# An antibody Fv against a Providencia Rid family hydrolase

The starting design is an antibody Fv that sits across the N-terminal loop and a neighbouring helical face of a Rid family hydrolase from Providencia. All structures and binding changes here are computed by a model that predicts each variant's interface, and none is measured.

Target: MKKRWRGGIYEQTVQSLVNIEHVLREAGGDLSHVAVLRIYIKDGANSYEEQRDIAKALKEKFGDTPPASSWIIVTGLSLPEWLIEIEAHAVLD

Starting design: VH: EVQLEQSGAELMKPGASVKISCKATGYTFTDYDIEWIKQRPGHSLEWIGEIDAGSGDTYYNEKVKGKVTFTADASSNTAYMQLSSLTSEDSAVYYCARDYRVIDYWGQGTTLTVSS VL: DIELTQSPATLSVTPGDSVSLSCRASQSIEIYLHWYQQKSHESPRLLIKYIDIRISGIPSRFSGSGSGTDFTLSINSVETEDFGVYFCQQNKSDTLTFGGGTKLDIK

This is the structural model for those sequences.
């Protein structure tokens, strides 16, 4: 039996932030350098519970005060299994 | 406070069956899976399987198929694991643990000793 | 099944030493790697989920790192309460597996 929560929006958010963190580390930064996020959510994956899951992952990765973010509902993302995509704008030193 | 309280230690003879209980308090029992994990002395933790406490759906490690049966009683917030046809290889500490996305709380363990 | 190989099997240290514990997966498990501590005569306790997310109440001297197949648990300045066995665990697959453990002993 496949777990309901595996690959859901919480995990996709965690994975997105891990990817952003790797890119920032290659540029000499980390998540503390993120100034703003743009969060793209596939239509149909934006229930109250799912938005709460996104917020939970953000708090866990950024701490109590995540950066300012815009949350944008889109008709689709480049792969059908993707529920979320995150763009980060960072300011290094 | 989340707690999983397991039934007490068992001393069993080969060929018998045993049922270990796991009573959950401090959270909504039916929202989580209960995982069952075996630990023999000098061995790693071995995942036995799980039960969805809400639906009653079960999933067993292929290595223990036919040996183990999980049940859950939502009215008493209690999960059960039954082991059948006991052998000395079943002597271990058995844990139940709560799981949603990650195993986050464990029972205190139930020691099973199977000796002739 | 996805195998998790932990090394070393045993680490003997004095309080104040800093240590790193290794966990290697037989195939990519992406972010689905979690760390547990088991002290003598106790059940395991979740320390870190999803590679590096420390659980509330876990001291900041514990940290996780890695990706894909190679993961590390780091303990800065080991304290006496940290001695015990540390397990990594994956849930990328429907069949959950644990590493063999690393025992952190007092020297």
């Amino acid at each position: 039996m496949k777990k309901r929560w595996r690959g859901g929006i919480y995990e996709q958010t965690v994975q997105s932030l891990v990817n952003i963190e790797h890119v920032l580390r290659e540029a000499g930064g980390d998540l503390s350098h993120v100034a703003v996020l743009r969060i793209y959510i596939k239509d149909g994956a934006n229930s109250y519970e799912e938005q709460r899951d996104i917020a939970k992952a953000l708090k866990e990765k950024f701490g109590d005060t995540p950066p300012a973010s815009s949350w944008i509902i889109v008709t689709g993302l480049s792969l059908p299994e993707w529920l979320i995509e995150i763009e980060a704008h960072a300011v290094l030193d | 406070e989340v707690q999983l309280e397991q039934s007490g230690a068992e001393l069993m003879k080969p060929g018998a069956s045993v049922k270990i209980s796991c009573k959950a308090t401090g959270y909504t029992f039916t929202d989580y899976d209960i995982e069952w994990i075996k630990q023999r002395p000098g061995h790693s933790l071995e995942w036995i399987g799980e039960i969805d406490a809400g639906s009653g759906d079960t999933y067993y490690n292929e290595k223990v198929k036919g040996k183990v049966t999980f049940t859950a009683d939502a009215s008493s917030n209690t999960a059960y694991m039954q082991l059948s046809s006991l052998t000395s290889e079943d002597s271990a500490v058995y844990y139940c643990a709560r799981d949603y996305r990650v195993i986050d709380y464990w029972g205190q363990g139930t020691t099973l000793t199977v000796s002739s | 099944d996805i195998e998790l190989t932990q090394s070393p099997a045993t680490l003997s240290v004095t309080p104040g030493d800093s240590v790193s514990l290794s966990c290697r997966a037989s195939q990519s498990i992406e972010i689905y790697l979690h760390w547990y501590q088991q002290k003598s005569h106790e059940s395991p306790r979740l320390l870190i989920k999803y590679i590096d997310i420390r659980i509330s109440g876990i001291p900041s001297r514990f940290s996780g790192s890695g990706s894909g197949t190679d993961f590390t648990l780091s303990i800065n300045s080991v304290e006496t309460e940290d001695f015990g066995v540390y397990f990594c665990q994956q849930n990328k697959s429907d069949t959950l597996t644990f590493g063999g453990g690393t025992k952190l002993d007092i020297k």

HC and LC mark the binder's heavy and light chains, each numbered sequentially rather than by an antibody scheme.

The target's basic loop meets acidic side chains. HC D33, E35, E50 and D99 form salt bridges with target K3, HC D52 with target R4, and LC D94 with target R6. HC Y100 and R101 lie against target W5, while LC I31, Y50 and I53 cover the helices around target V14. This design is the current lead until a round improves on it.

## The N-terminal loop and the adjoining helix

What would you expect LC Y32->E to do to binding, if anything? The prediction is that it weakens it. In CDR-L1, the tyrosine rests against target R6 and E11 and hydrogen-bonds to the backbone of target G7. Glutamate gives up these contacts and puts a negative charge beside target E11, which also loses its salt bridge to HC R101. Lost packing and repulsion probably both contribute, and the substitution is dropped.

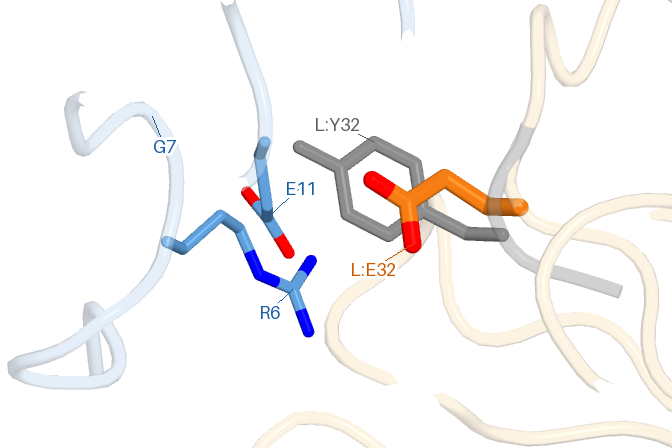
LC Y32->E beside target R6, G7 and E11, with the old side chain in gray, the new one in orange and target residues in blue. In every panel, a dashed line is a polar contact in that particular model; the description keeps to bonds found in a majority of the models.

Would LC N91->H make the Fv bind any differently from the current lead? Yes, more strongly, according to the model. This CDR-L3 position keeps its backbone hydrogen bond to target R6, and the histidine adds packing against target R4. That contact may explain the gain, which comes even though HC D33, E35 and E50 lose their salt bridges to target K3. The variant becomes the current lead.

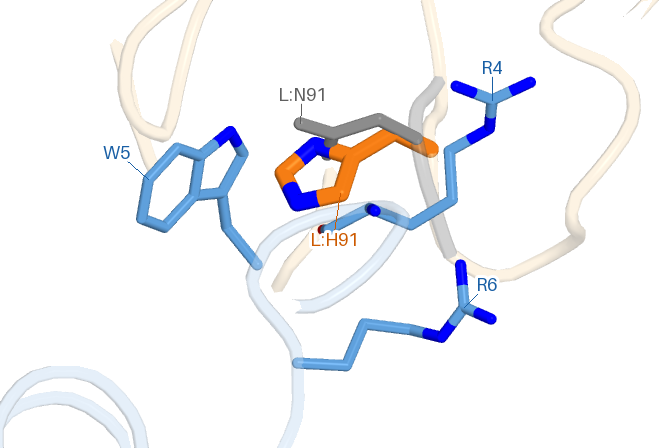
LC N91->H with target R4, W5 and R6.

Is HC D52->E/LC I31->V harmful or helpful to the complex? It is predicted to be harmful. In the current lead, HC D52 of CDR-H2 lies against target M1, whereas glutamate only grazes target R4. In CDR-L1, valine retains the isoleucine's contacts with target V14, Q15 and V18 but no longer reaches E11. Either loss could matter, and the return of the salt bridges to target K3 does not save the pair.

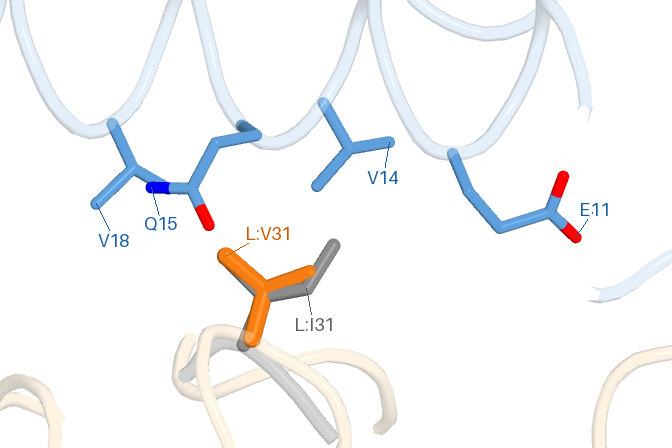
LC I31->V with target E11, V14, Q15 and V18.

What effect on binding would you expect from HC V102->S/LC K92->H? It probably weakens it, the model suggests. HC 102, in CDR-H3, has no consistent target contact as valine or serine, and LC 92, in CDR-L3, keeps its backbone hydrogen bond to target R6. The contacts do not explain this result, and the current lead stands.

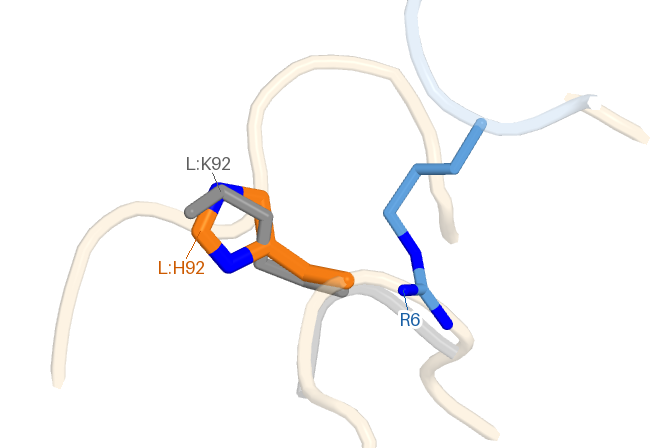
LC K92->H with target R6.

## CDR-L3 and target R6

Would LC D94->A change how the Fv binds? Yes, it is predicted to bind more weakly. The aspartate forms a salt bridge with target R6, which alanine merely brushes. HC Y100 picks up packing against target R4, but this apparently cannot replace the charge pair. Aspartate stays.

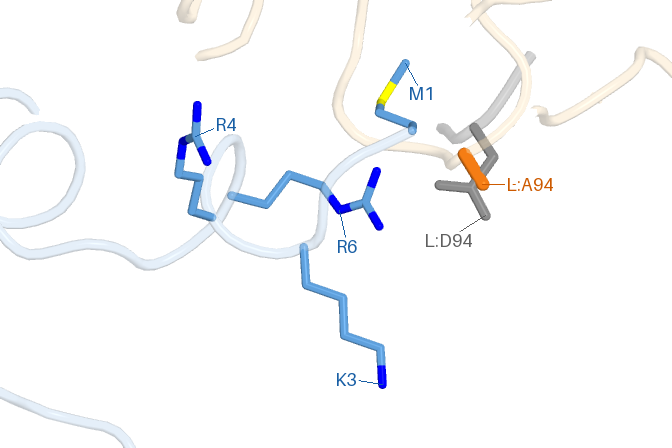
LC D94->A with target M1, K3, R4 and R6.

Does LC D94->F help or harm the complex? It harms it in the prediction. Phenylalanine lies against target K2 and makes a backbone hydrogen bond to target R4, but the salt bridge to R6 is gone. Since both a small and a large nonpolar residue fall short, the negative charge is probably what counts here, and LC D94 is retained.

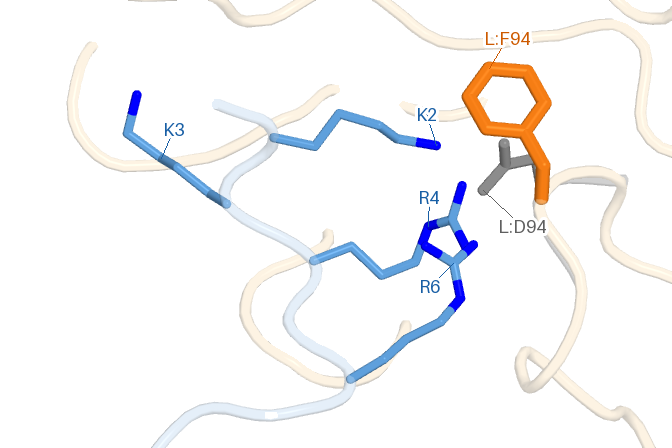
LC D94->F with target K2, K3, R4 and R6.

## The helical face and its border with the loop

How would you expect LC I53->E/LC L96->K to affect binding? It is predicted to weaken it greatly. In the current lead, LC I53 of CDR-L2 nestles against target V14, E60 and K61, and LC L96 of CDR-L3 against target R4. The model cannot place the variant reliably, so its contacts are unknown. Each substitution could put a new charge near a like charge, at target E60 and R4 respectively, but their effects cannot be separated. Neither is kept.

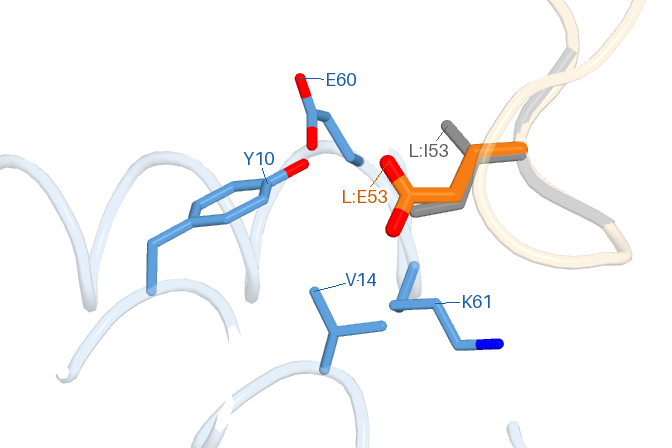
LC I53->E laid onto the earlier design's pose, with target Y10, V14, E60 and K61.

Would HC Y59->V/LC Y32->E bind any differently from the current lead? Yes, far more weakly, by prediction. HC 59, in CDR-H2, makes no lasting target contact before or after. Glutamate at LC 32 again trades the tyrosine's contacts for a like charge near target E11, and LC S93 loses its backbone hydrogen bond to target R6, although the salt bridges to target K3 return. The glutamate is a likely contributor, given its effect alone, but the valine may add to the loss. Both are discarded.

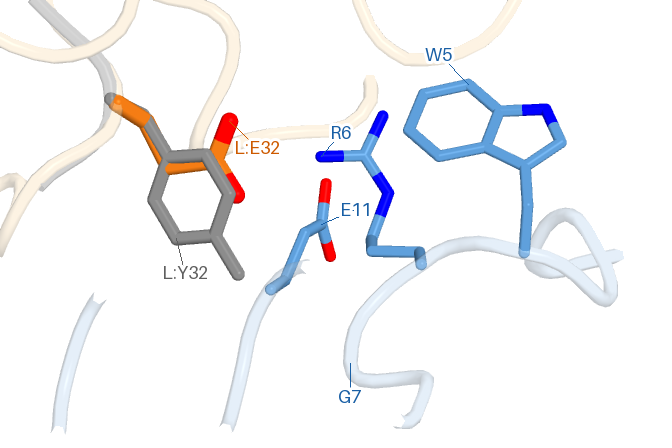
LC Y32->E with target W5, R6, G7 and E11.

Is LC H91->N/LC K92->Y helpful or harmful? Harmful, as modelled. Asparagine keeps the backbone hydrogen bond to target R6 but gives up the histidine's packing on target R4. Tyrosine at LC 92 loses that position's backbone bond to target R6 and finds no stable partner. A looser hold on the loop may be the cause, despite restored salt bridges to target K3. The current lead is unchanged.

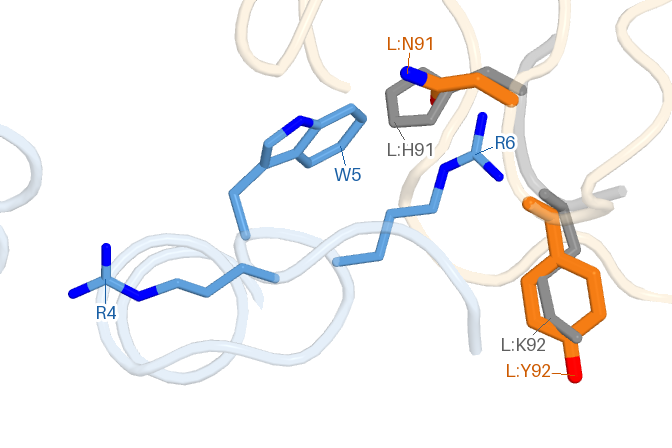
LC H91->N/LC K92->Y with target R4, W5 and R6.

What would you expect of HC R101->S/LC Y32->W? Predicted binding falls sharply. The CDR-H3 arginine lies against target W5 and Y10 and forms salt bridges with target E11 and D53, while serine only skims target K3 and E11. Tryptophan still covers target R6 and E11 but lacks the tyrosine's bond to G7. LC Y50 gains contact with target E11, yet HC Y100 leaves target W5, and LC H91 and S93 lose their backbone bonds to target R6. Removing the arginine looks costly, although this round does not isolate it. The pair is dropped.

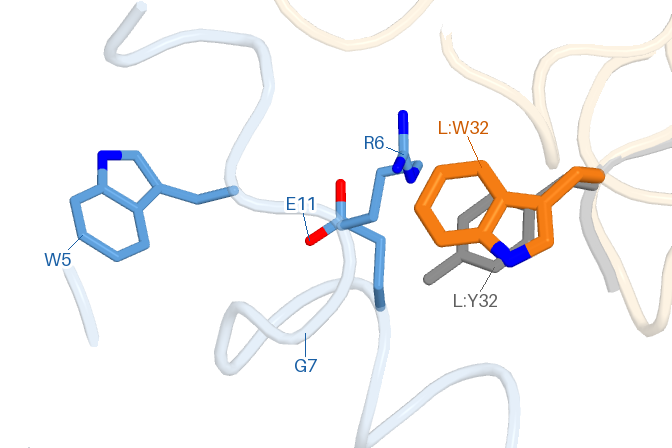
LC Y32->W with target W5, R6, G7 and E11.

Would LC Y32->G/LC S93->Y alter binding? Yes, the computed binding is much weaker. Glycine loses all of the tyrosine's contacts. The new tyrosine in CDR-L3 lies against target M1 and K3, and its backbone hydrogen bond goes to target R4 instead of R6. The Fv shifts: HC Y100 and R101 leave target W5, and LC K92 also switches to target R4, with its charge near target K3. The pair seems to pull the loop out of register and is not kept.

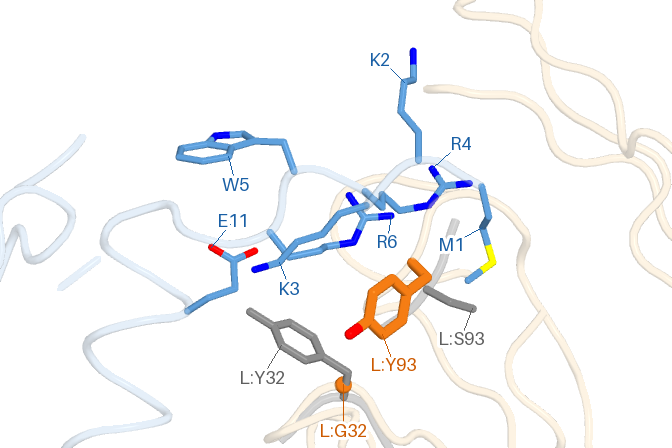
LC Y32->G/LC S93->Y with target M1 through R6 and E11.

Does HC Y59->W/LC I31->P harm or help the complex? The model finds it harmful. Tryptophan reaches target M1, where tyrosine had no regular contact, and the salt bridges to target K3 return. Proline keeps target V14 and Q15 but loses E11 and V18. Like the earlier valine, it covers less of the helix, which may outweigh the gains. The current lead remains.

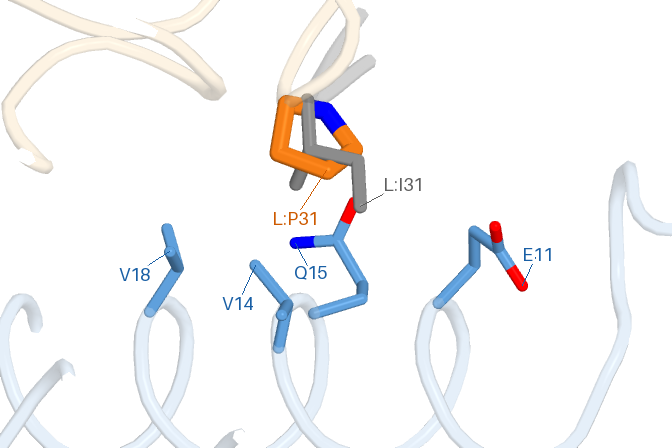
LC I31->P with target E11, V14, Q15 and V18.

## Around target W5 and E11

What do you expect LC H91->W to do to binding? It weakens it in the model. Tryptophan settles against target W5, giving up the histidine's packing on target R4 and backbone bond to R6. HC Y100 and R101 lose target W5, and LC Y32 loses its bond to target G7. The larger ring appears to displace CDR-H3 from its partner, so histidine stays.

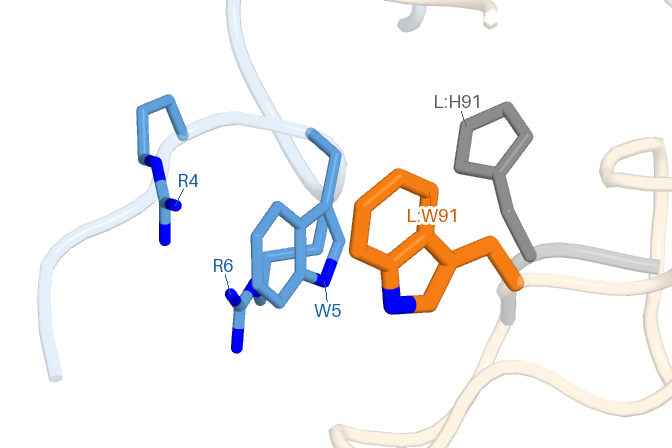
LC H91->W with target R4, W5 and R6.

Would LC Y32->R/LC D52->G bind any differently from the current lead? Yes, more strongly, by prediction. Arginine gives up the bond to target G7 and sits near the positive target R6, but it packs against target E11 and takes over the salt bridge there from HC R101. In CDR-L2, glycine removes both a salt bridge to target K61 and a like charge near target E21. LC Y50 gains packing and a hydrogen bond with target E11, and HC E50 regains target K3. Charge pairing at LC 32 would fit the poor showing of glutamate there, though the glycine may share the credit. Both substitutions enter the current lead.

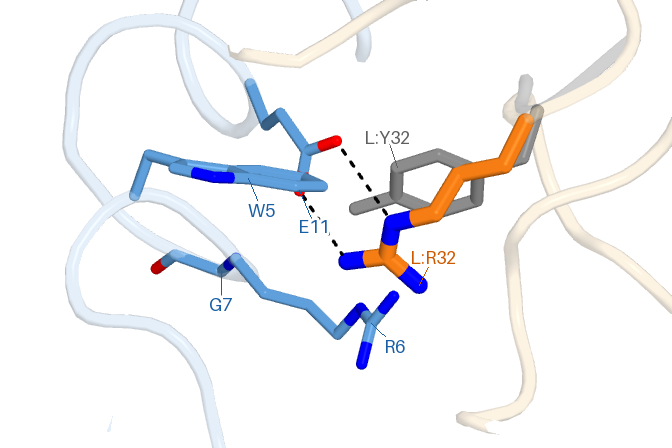
LC Y32->R with target W5, R6, G7 and E11.

Is HC Y100->F/LC I53->L harmful or helpful? It is predicted to be very harmful. HC Y100 rests on target W5, and LC I53 on target V14, E60 and K61. The substitutions only remove a hydroxyl and move a branch point, yet the model finds no dependable placement for the variant. With no new contacts to compare, the cause remains unclear, and neither is adopted.

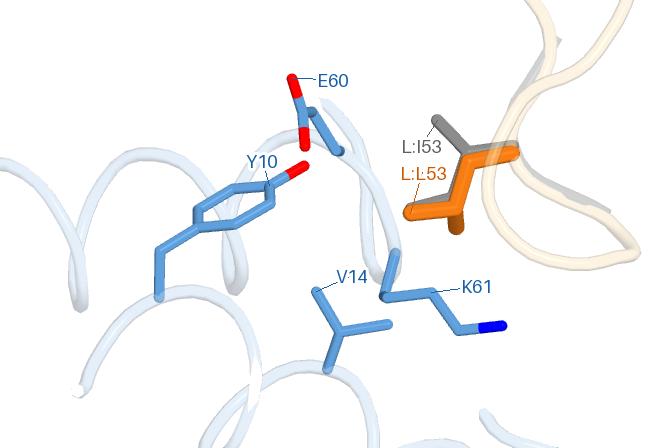
LC I53->L laid onto the earlier design's pose, with target Y10, V14, E60 and K61.

What would you expect LC H91->N/LC K92->H to do to binding? The prediction is that it strengthens it. LC H91 now lies against target W5, and asparagine gives up that contact while keeping the backbone bond to target R6. LC 92 only grazes target R6 as either residue. The contacts do not explain the gain. Each substitution earlier belonged to an unfavourable pair, so the surrounding residues probably matter. Both are kept.

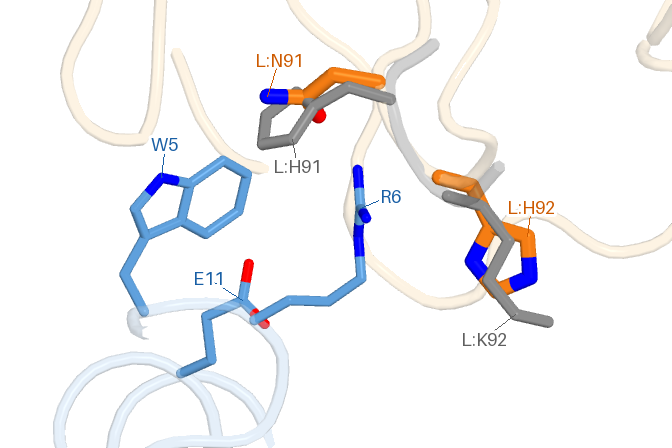
LC H91->N/LC K92->H with target W5, R6 and E11.

## The whole interface

The best design overall carries LC Y32->R/LC D52->G/LC K92->H, with LC 91 back at its original asparagine. It is predicted to bind far better than the start, and its interface is modelled with confidence.

Final design: VH: EVQLEQSGAELMKPGASVKISCKATGYTFTDYDIEWIKQRPGHSLEWIGEIDAGSGDTYYNEKVKGKVTFTADASSNTAYMQLSSLTSEDSAVYYCARDYRVIDYWGQGTTLTVSS VL: DIELTQSPATLSVTPGDSVSLSCRASQSIEIRLHWYQQKSHESPRLLIKYIGIRISGIPSRFSGSGSGTDFTLSINSVETEDFGVYFCQQNHSDTLTFGGGTKLDIK

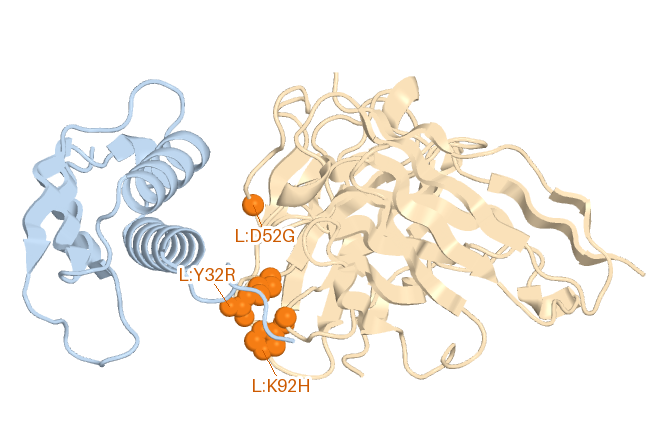
The whole final complex, with the target in pale blue, the binder in pale orange and side chains that differ from the start as orange spheres.

Along the target's loop, the predictions favor an acidic residue at LC 94 for target R6, backbone hydrogen bonds to R6 from LC 91 and 93, and HC Y100 and R101 against target W5, with the arginine also pairing with target D53. HC D33 and E50 pair with target K3, although restoring such bridges does not reliably improve a design.

On the helices, the predictions favor arginine at LC 32 and tyrosine at LC 50 around target E11, with isoleucines at LC 31 and 53 around target V14. The arginine is tested only alongside glycine at LC 52, and the isoleucines are changed only in pairs, so their individual roles are inferred. The predictions argue against an acid at LC 32, a nonpolar residue at LC 94, tryptophan at LC 91, and combinations that thin the helix packing or pull CDR-H3 away from target W5.